Student: What surface does this 90-residue minibinder cover on its target, the 6,7-dimethyl-8-ribityllumazine synthase of Cupriavidus pinatubonensis?

Target: MDHGFYPSNLDGEGLRIGIVQARFNEPVCAELLEACVAELEKLGVEGEDTLVVTVPGALEVPLALQKMAESGQFDALVALGAVVRGETYHFELVSNESGAGITRVGLDFNMPVANGILTVDTDEQAHARTREKGRDCARAAVEMANLVVALDSLRDQEDEEDEDDDE

Starting binder: MSLVELLARDFDPSFVRRAERVYNRRPFTPKEAFQVMKRLAEKGYLEDREFKEEFARRLARRAGNERLVKVYLGRIERAKRAVERARRRR

In silico complex, binder last:
Amino acid sequence: MDHGFYPSNLDGEGLRIGIVQARFNEPVCAELLEACVAELEKLGVEGEDTLVVTVPGALEVPLALQKMAESGQFDALVALGAVVRGETYHFELVSNESGAGITRVGLDFNMPVANGILTVDTDEQAHARTREKGRDCARAAVEMANLVVALDSLRDQEDEEDEDDDE
Amino acid sequence: MSLVELLARDFDPSFVRRAERVYNRRPFTPKEAFQVMKRLAEKGYLEDREFKEEFARRLARRAGNERLVKVYLGRIERAKRAVERARRRR
């Protein structure tokens, strides 16, 4: 017996994407943003459909994401930032709380959020990962935005099959 | 004539229900609205100025911000251009 399969969809046409970028370690964050925006463009997301806002650091990211999710103006969100163990006194606290907050926003608002906050031991490690991470977040945001729309339509499909003349 | 009756002439029932939800009844995502705009554009519905402007006004109202009318009108024009580009490639 074969199972059903929904293929991944990287078509960014018509998607609106919100990006919250933490400013701590600005050179790393600028590289992350550049890679993310470039990939979104390659996937078909228009520049006017991408909104970037910045916040001081990773702990401020979840609230900004929440405000964007509440607006109803975005199909997916991306968090960009860096937490570097040698430069972040409370590394575990910042890493865990920002990540938990990001996940909570996504689930509370049914909003895909790609977590592109790097958690690394050194600046050198952060810089080595910016391009791949930025690209992967753009791809995850687009794929998940399309998946959520597809999954939301399952209710419509069931209603068609189960429509009742009793109305 | 209701939106459902109008669209049923040209579209399958699944699309008509999606369009109605975007147009009238429940929260929509920007992508869902754009997909509906493209399908409507393919059949010429968005050439009707009165229909287009009312569609944009309704989307802005459902988003809770009537200042978004210009944004939705702009997205409608982008959907129309996307359809035109697809036709020229054929």
């Amino acid at each position: 017996m074969d199972h059903g399969f929904y293929p991944s969809n990287l078509d960014g046409e018509g998607l609106r994407i919100g990006i919250v970028q933490a400013r701590f370690n600005e050179p790393v964050c600028a590289e992350l943003l550049e890679a993310c925006v470039a990939e979104l463009e390659k996937l078909g997301v228009e520049g006017e459909d991408t909104l970037v806002v910045t916040v001081p650091g990773a702990l401020e990211v979840p609230l900004a994401l929440q405000k964007m999710a509440e607006s109803g103006q975005f199909d997916a969100l991306v968090a960009l930032g860096a937490v570097v163990r040698g430069e972040t006194y409370h590394f575990e606290l910042v890493s865990n709380e920002s990540g938990a907050g990001i996940t909570r926003v996504g689930l509370d608002f049914n909003m895909p959020v790609a977590n592109g906050i790097l958690t690394v031991d050194t600046d050198e490690q952060a810089h080595a990962r910016t391009r791949e991470k930025g690209r992967d977040c753009a791809r995850a945001a687009v794929e998940m935005a399309n998946l959520v729309v597809a999954l939301d339509s399952l209710r419509d499909q069931e209603d068609e099959e189960d429509e009742d003349d009793d109305e | 004539m209701s939106l459902v009756e109008l669209l049923a002439r040209d579209f399958d029932p699944s699309f008509v229900r999606r369009a109605e939800r975007v147009y009238n009844r429940r929260p929509f995502t920007p992508k869902e609205a754009f997909q509906v705009m493209k399908r409507l554009a393919e059949k010429g519905y968005l050439e009707d100025r009165e229909f287009k402007e009312e569609f944009a006004r309704r989307l802005a109202r459902r988003a809770g911000n009537e200042r978004l009318v210009k944004v939705y009108l702009g997205r409608i024009e982008r959907a129309k251009r996307a359809v035109e580009r697809a036709r020229r490639r054929r």

Tutor: It covers an acidic helix near the target's C-terminus, some neighbouring loops and a bit of strand. Nothing here is measured: every structure and outcome is a computed prediction.

Student: Is predicted binding diminished in the design with the binder swaps T29R and A63R?

Tutor: No, it is enhanced. In a binder loop, T29 hydrogen-bonds to target D75. With a shift in pose, the longer R29 lies against target V148 and V149, hydrogen-bonds to the backbone of N110 and forms a salt bridge with D152. Binder position 63, in helix 4, only grazes the target before and after. That suggests R29 matters more, though this design cannot separate the swaps. Both carry forward into the incumbent, the best design so far.

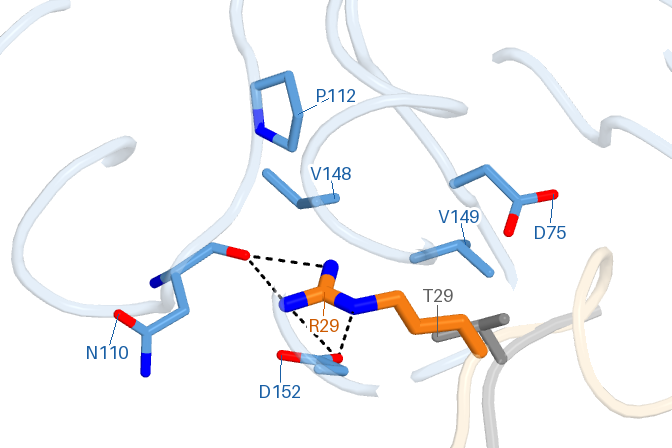
T29R near target D75, N110, V148, V149 and D152, with the old side chain gray, the new one orange and target residues blue. Dashes in these pictures mark polar contacts in a single prediction; the discussion ignores those that don't recur across predictions.

Student: Tell me whether P30N leaves predicted binding better or worse than the incumbent's.

Tutor: Far worse. P30, at the start of binder helix 3, nestles against target R16, Q73, F74 and D75. With asparagine, the binder cannot be placed reliably. A small polar side chain may be a poor substitute for that packing, but there are no dependable new contacts to inspect.

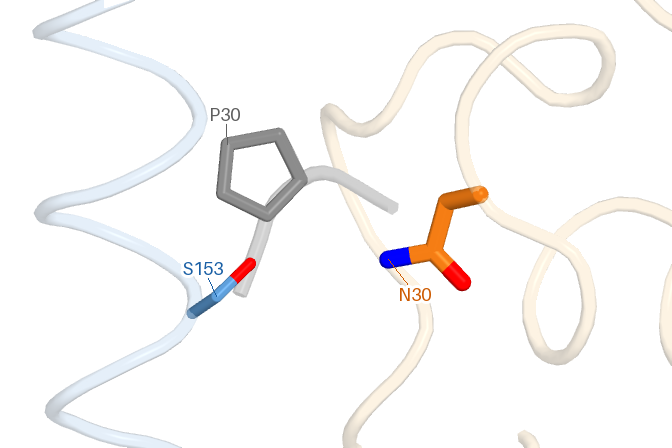
P30N with target S153, the old binder laid onto the new pose.

Student: Predicted gain, loss or no change from R29T?

Tutor: A large loss. Arginine's links to target N110, V148, V149 and D152 give way to an uncertain placement. Since binder R63 remains, this points to R29 as the source of the earlier gain. The contacts don't explain why the starting binder, which also has T29, does find a pose.

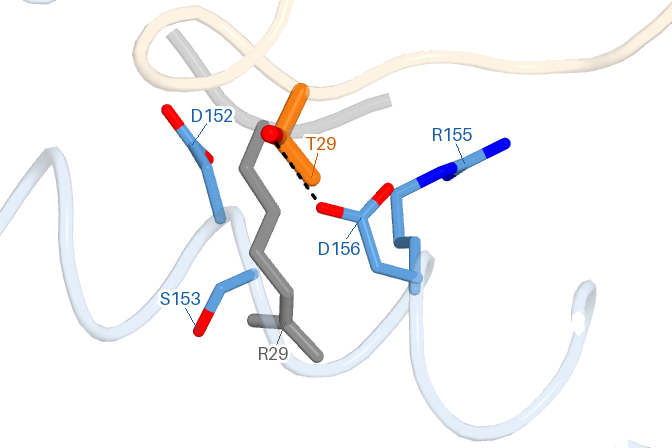
R29T with target D152, S153, R155 and D156, the old binder superimposed on the new pose.

Student: What is the predicted verdict on D12R with K31Y: a help, a hindrance or neither?

Tutor: Neither, really, so the incumbent stays. Binder loop position 12 makes no lasting contact either way. K31, in helix 3, hydrogen-bonds to target D11, E13 and D75 and rests against G14, L15 and V149. Y31 keeps none of this, and the binder sits differently. The new pose may compensate, so this says little about whether the original one can spare K31.

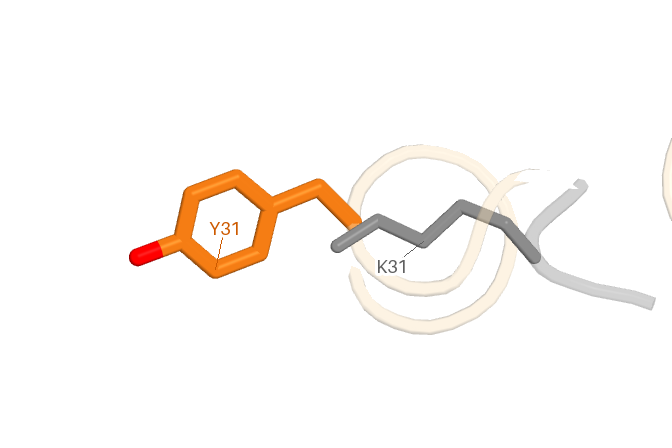
K31Y with the old binder laid onto the new pose and no target residue near enough to draw.

Student: Is modelled binding diminished by P30W?

Tutor: No, it is slightly enhanced, and W30 is kept. Tryptophan preserves proline's packing against target R16, Q73, F74 and D75, adds a hydrogen bond to the backbone of G72, and bonds to D75 through its own backbone. The pose shifts, bringing binder R25 against target D152 and binder P27 against target N110. Binder K31 gains a salt bridge with target D11 but leaves G14. Taken with P30N, this suggests the patch favors a ring with nonpolar surface.

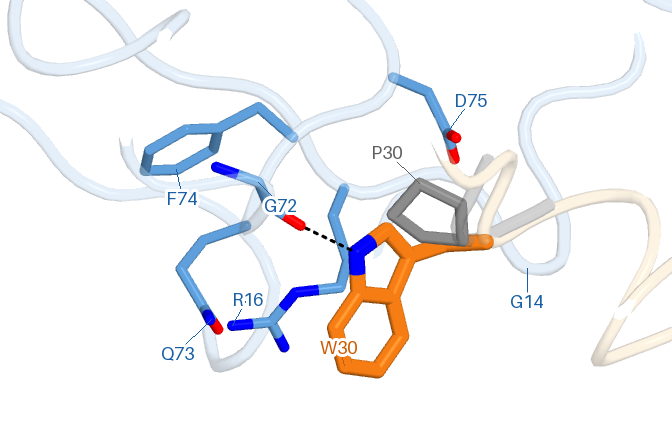
P30W beside target R16, G72, Q73, F74 and D75.

Student: Does R21N leave expected binding better or worse than the incumbent's?

Tutor: Better, and it carries forward. In binder helix 2, R21 leans on target D156 and forms salt bridges with D156 and E160. N21 simply hydrogen-bonds to D156, while binder R25 gains a hydrogen bond to the backbone of target D152. Perhaps the shorter side chain lets this stretch settle against the target helix. Even on an acidic surface, a neutral residue can outdo a positive one.

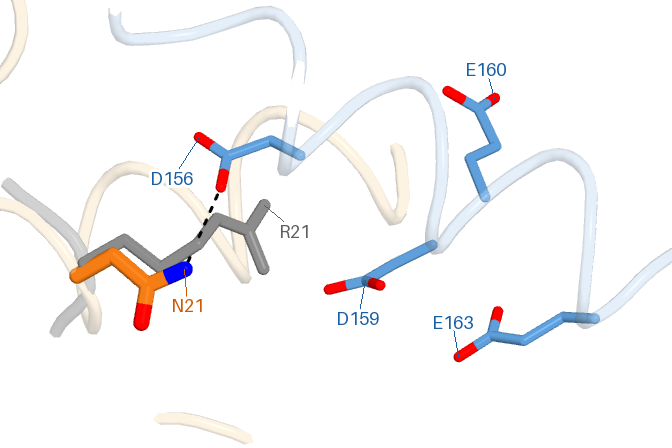
R21N facing target D156, D159, E160 and E163.

Student: Gain, loss or no change in predicted binding from S14H?

Tutor: A slight gain, so H14 joins the incumbent. S14, also in helix 2, only brushes target D156 and E160, whereas histidine rests against Q157. Binder R17 gains packing against target D156, but salt bridges from binder R17 to target E163 and binder R85 to target E13 disappear. That trade may be why the gain is small.

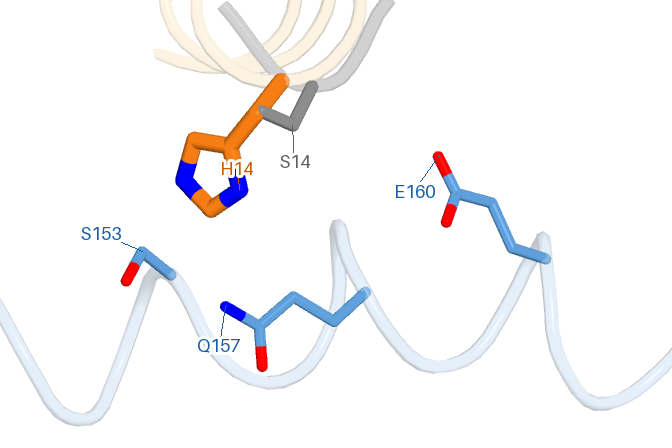
S14H near target S153, Q157 and E160.

Student: Could you give me the computed verdict on R63Q with R75L: help, hindrance or neither?

Tutor: Neither, and the pair is not adopted. Binder R63 by now hydrogen-bonds to the backbone of target G72. Binder R75, in helix 5, bonds to the backbone of target G14 and pairs with D49, though it lies near the target's like-charged R16. Neither replacement holds a steady contact. Relief of that repulsion, or a regained salt bridge from binder R17 to target E163, may offset the losses.

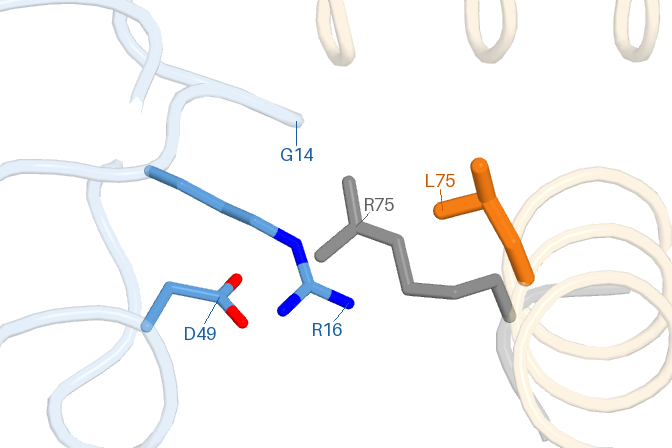
R75L beside target G14, R16 and D49.

Student: Is predicted binding diminished with R17S and R29K together?

Tutor: Yes, diminished. R17, in binder helix 2, lies along target D156, D159 and E160 and hydrogen-bonds to the backbone of D156, which serine scarcely reaches. K29 keeps the salt bridge with target D152 and the contact with V149, but loses V148 and the bond to N110. Lysine retains the charge without arginine's broad hydrogen-bonding tip, which may matter, but either swap could be responsible.

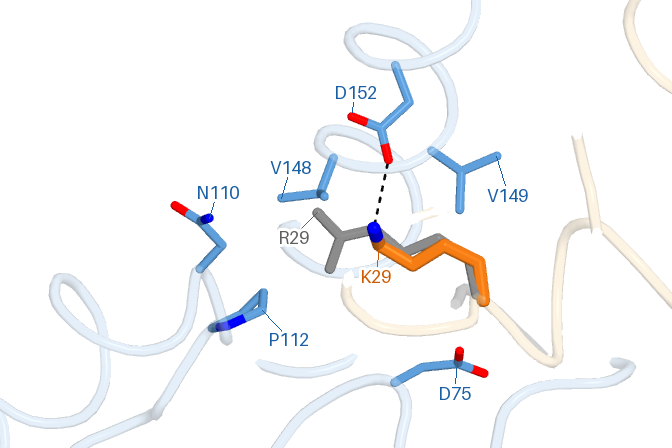
R29K among target N110, V148, V149 and D152.

Student: Tell me whether H14L with R29Y is predicted to bind better or worse than the incumbent.

Tutor: Far worse. L14 loses histidine's contact with target Q157. Y29 still covers target V148 and V149 and hydrogen-bonds to D152, but lacks the salt bridge and the bond to the N110 backbone. Covering the valines may be insufficient without the charge, although the two swaps cannot be disentangled.

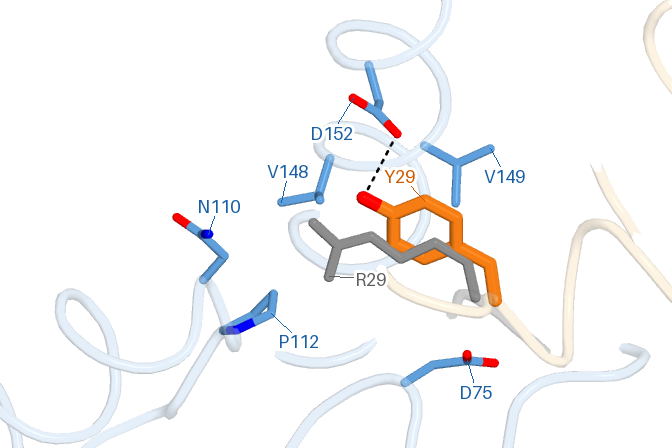
R29Y among target N110, V148, V149 and D152.

Student: Expected gain, loss or no change from R75H?

Tutor: A large loss. Histidine gives up arginine's links to target G14 and D49. Helix 2 changes partners too: binder H14 moves from target Q157 to E163, and binder R17 lets go of target D156. Yet the design containing R75L loses the same local links at no clear cost, so those contacts alone don't explain this result.

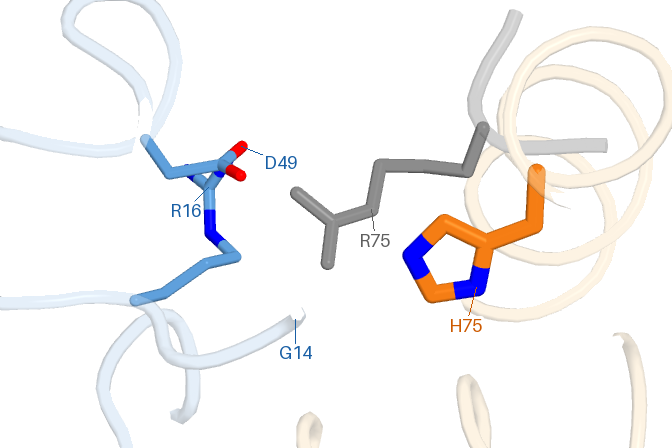
R75H beside target G14, R16 and D49.

Student: What about R29T on the present incumbent: a predicted help, a hindrance or neither?

Tutor: A severe hindrance. Without arginine's reach to target N110, V148, V149 and D152, the binder again has no trustworthy placement. Binder W30, N21 and H14 evidently cannot make up for it.

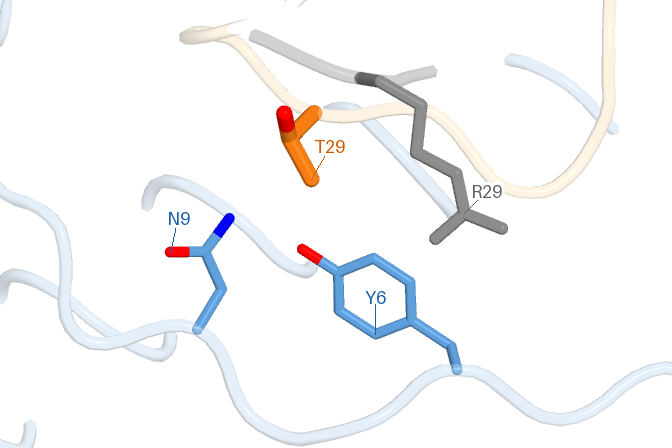
R29T with target Y6 and N9, the old binder overlaid on the new pose.

Student: Is computed binding diminished in the R17K design?

Tutor: No, it is about the same, and R17 stays. Lysine still lies against target D159 and E160. It leaves target D156, hydrogen-bonding to the backbone of D159 instead. Either long, positive side chain seems to suit this acidic stretch.

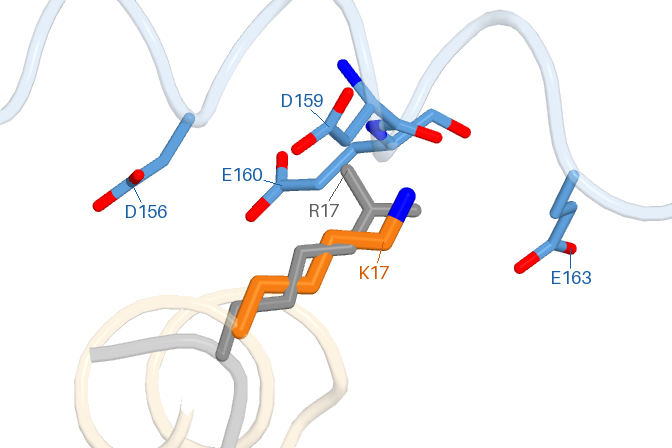
R17K facing target D156, D159, E160 and E163.

Student: Does H14R leave predicted binding better or worse?

Tutor: Neither; it looks about equal, and H14 remains. Both side chains rest against target Q157, and arginine finds no salt bridge, so its charge appears to add little. Binder R17 loses its hydrogen bond to the backbone of target D156.

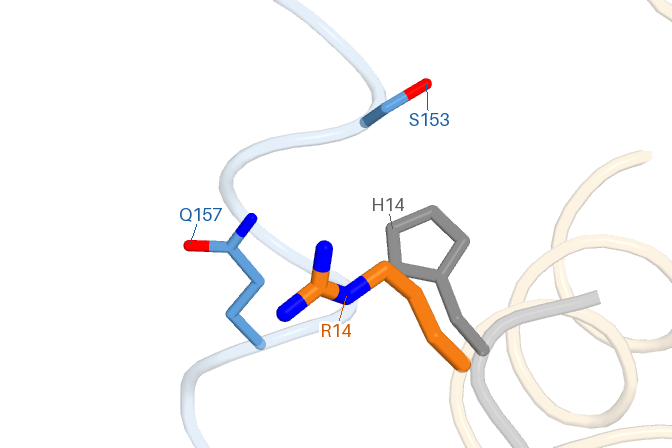
H14R near target S153 and Q157.

Student: Which design comes out best overall?

Tutor: The one carrying S14H, R21N, T29R, P30W and A63R. It is predicted to bind far better than the start, with moderate confidence in the modelled interface.

Its sequence is: MSLVELLARDFDPHFVRRAENVYNRRPFRWKEAFQVMKRLAEKGYLEDREFKEEFARRLARRRGNERLVKVYLGRIERAKRAVERARRRR

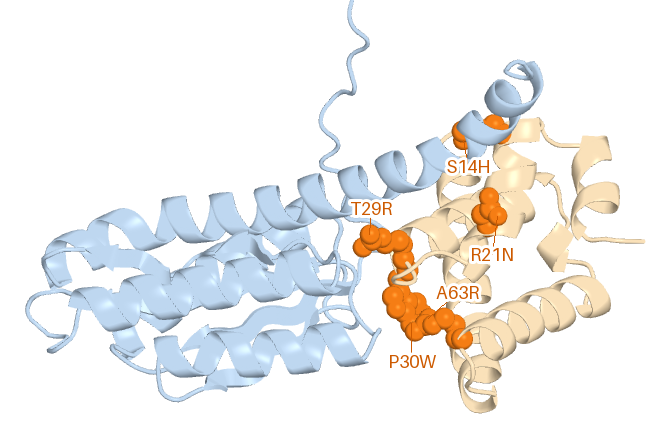
The whole final complex, with the target pale blue, the binder pale orange and side chains that differ from the start as orange spheres.

Student: So what does this target want from a binder?

Tutor: The predictions most clearly favor arginine at binder position 29, where it spans target V148 and V149 while engaging N110 and D152. At binder position 30 they favor a ring against target R16 and Q73, tryptophan slightly more than proline. Along the target's acidic helix, they favor asparagine over arginine at binder position 21, and accept arginine or lysine at 17 and histidine or arginine at 14.

Binder K31, K38, R75 and R78 pair with acidic residues in the target's loops, though K38 and R78 are never varied, and designs with Y31 or L75 hold level. The predictions argue against threonine at binder position 29, asparagine at 30 and histidine at 75, and against the pairs R17S with R29K and H14L with R29Y. They favor positive charge where it also packs and hydrogen-bonds, rather than simply more of it.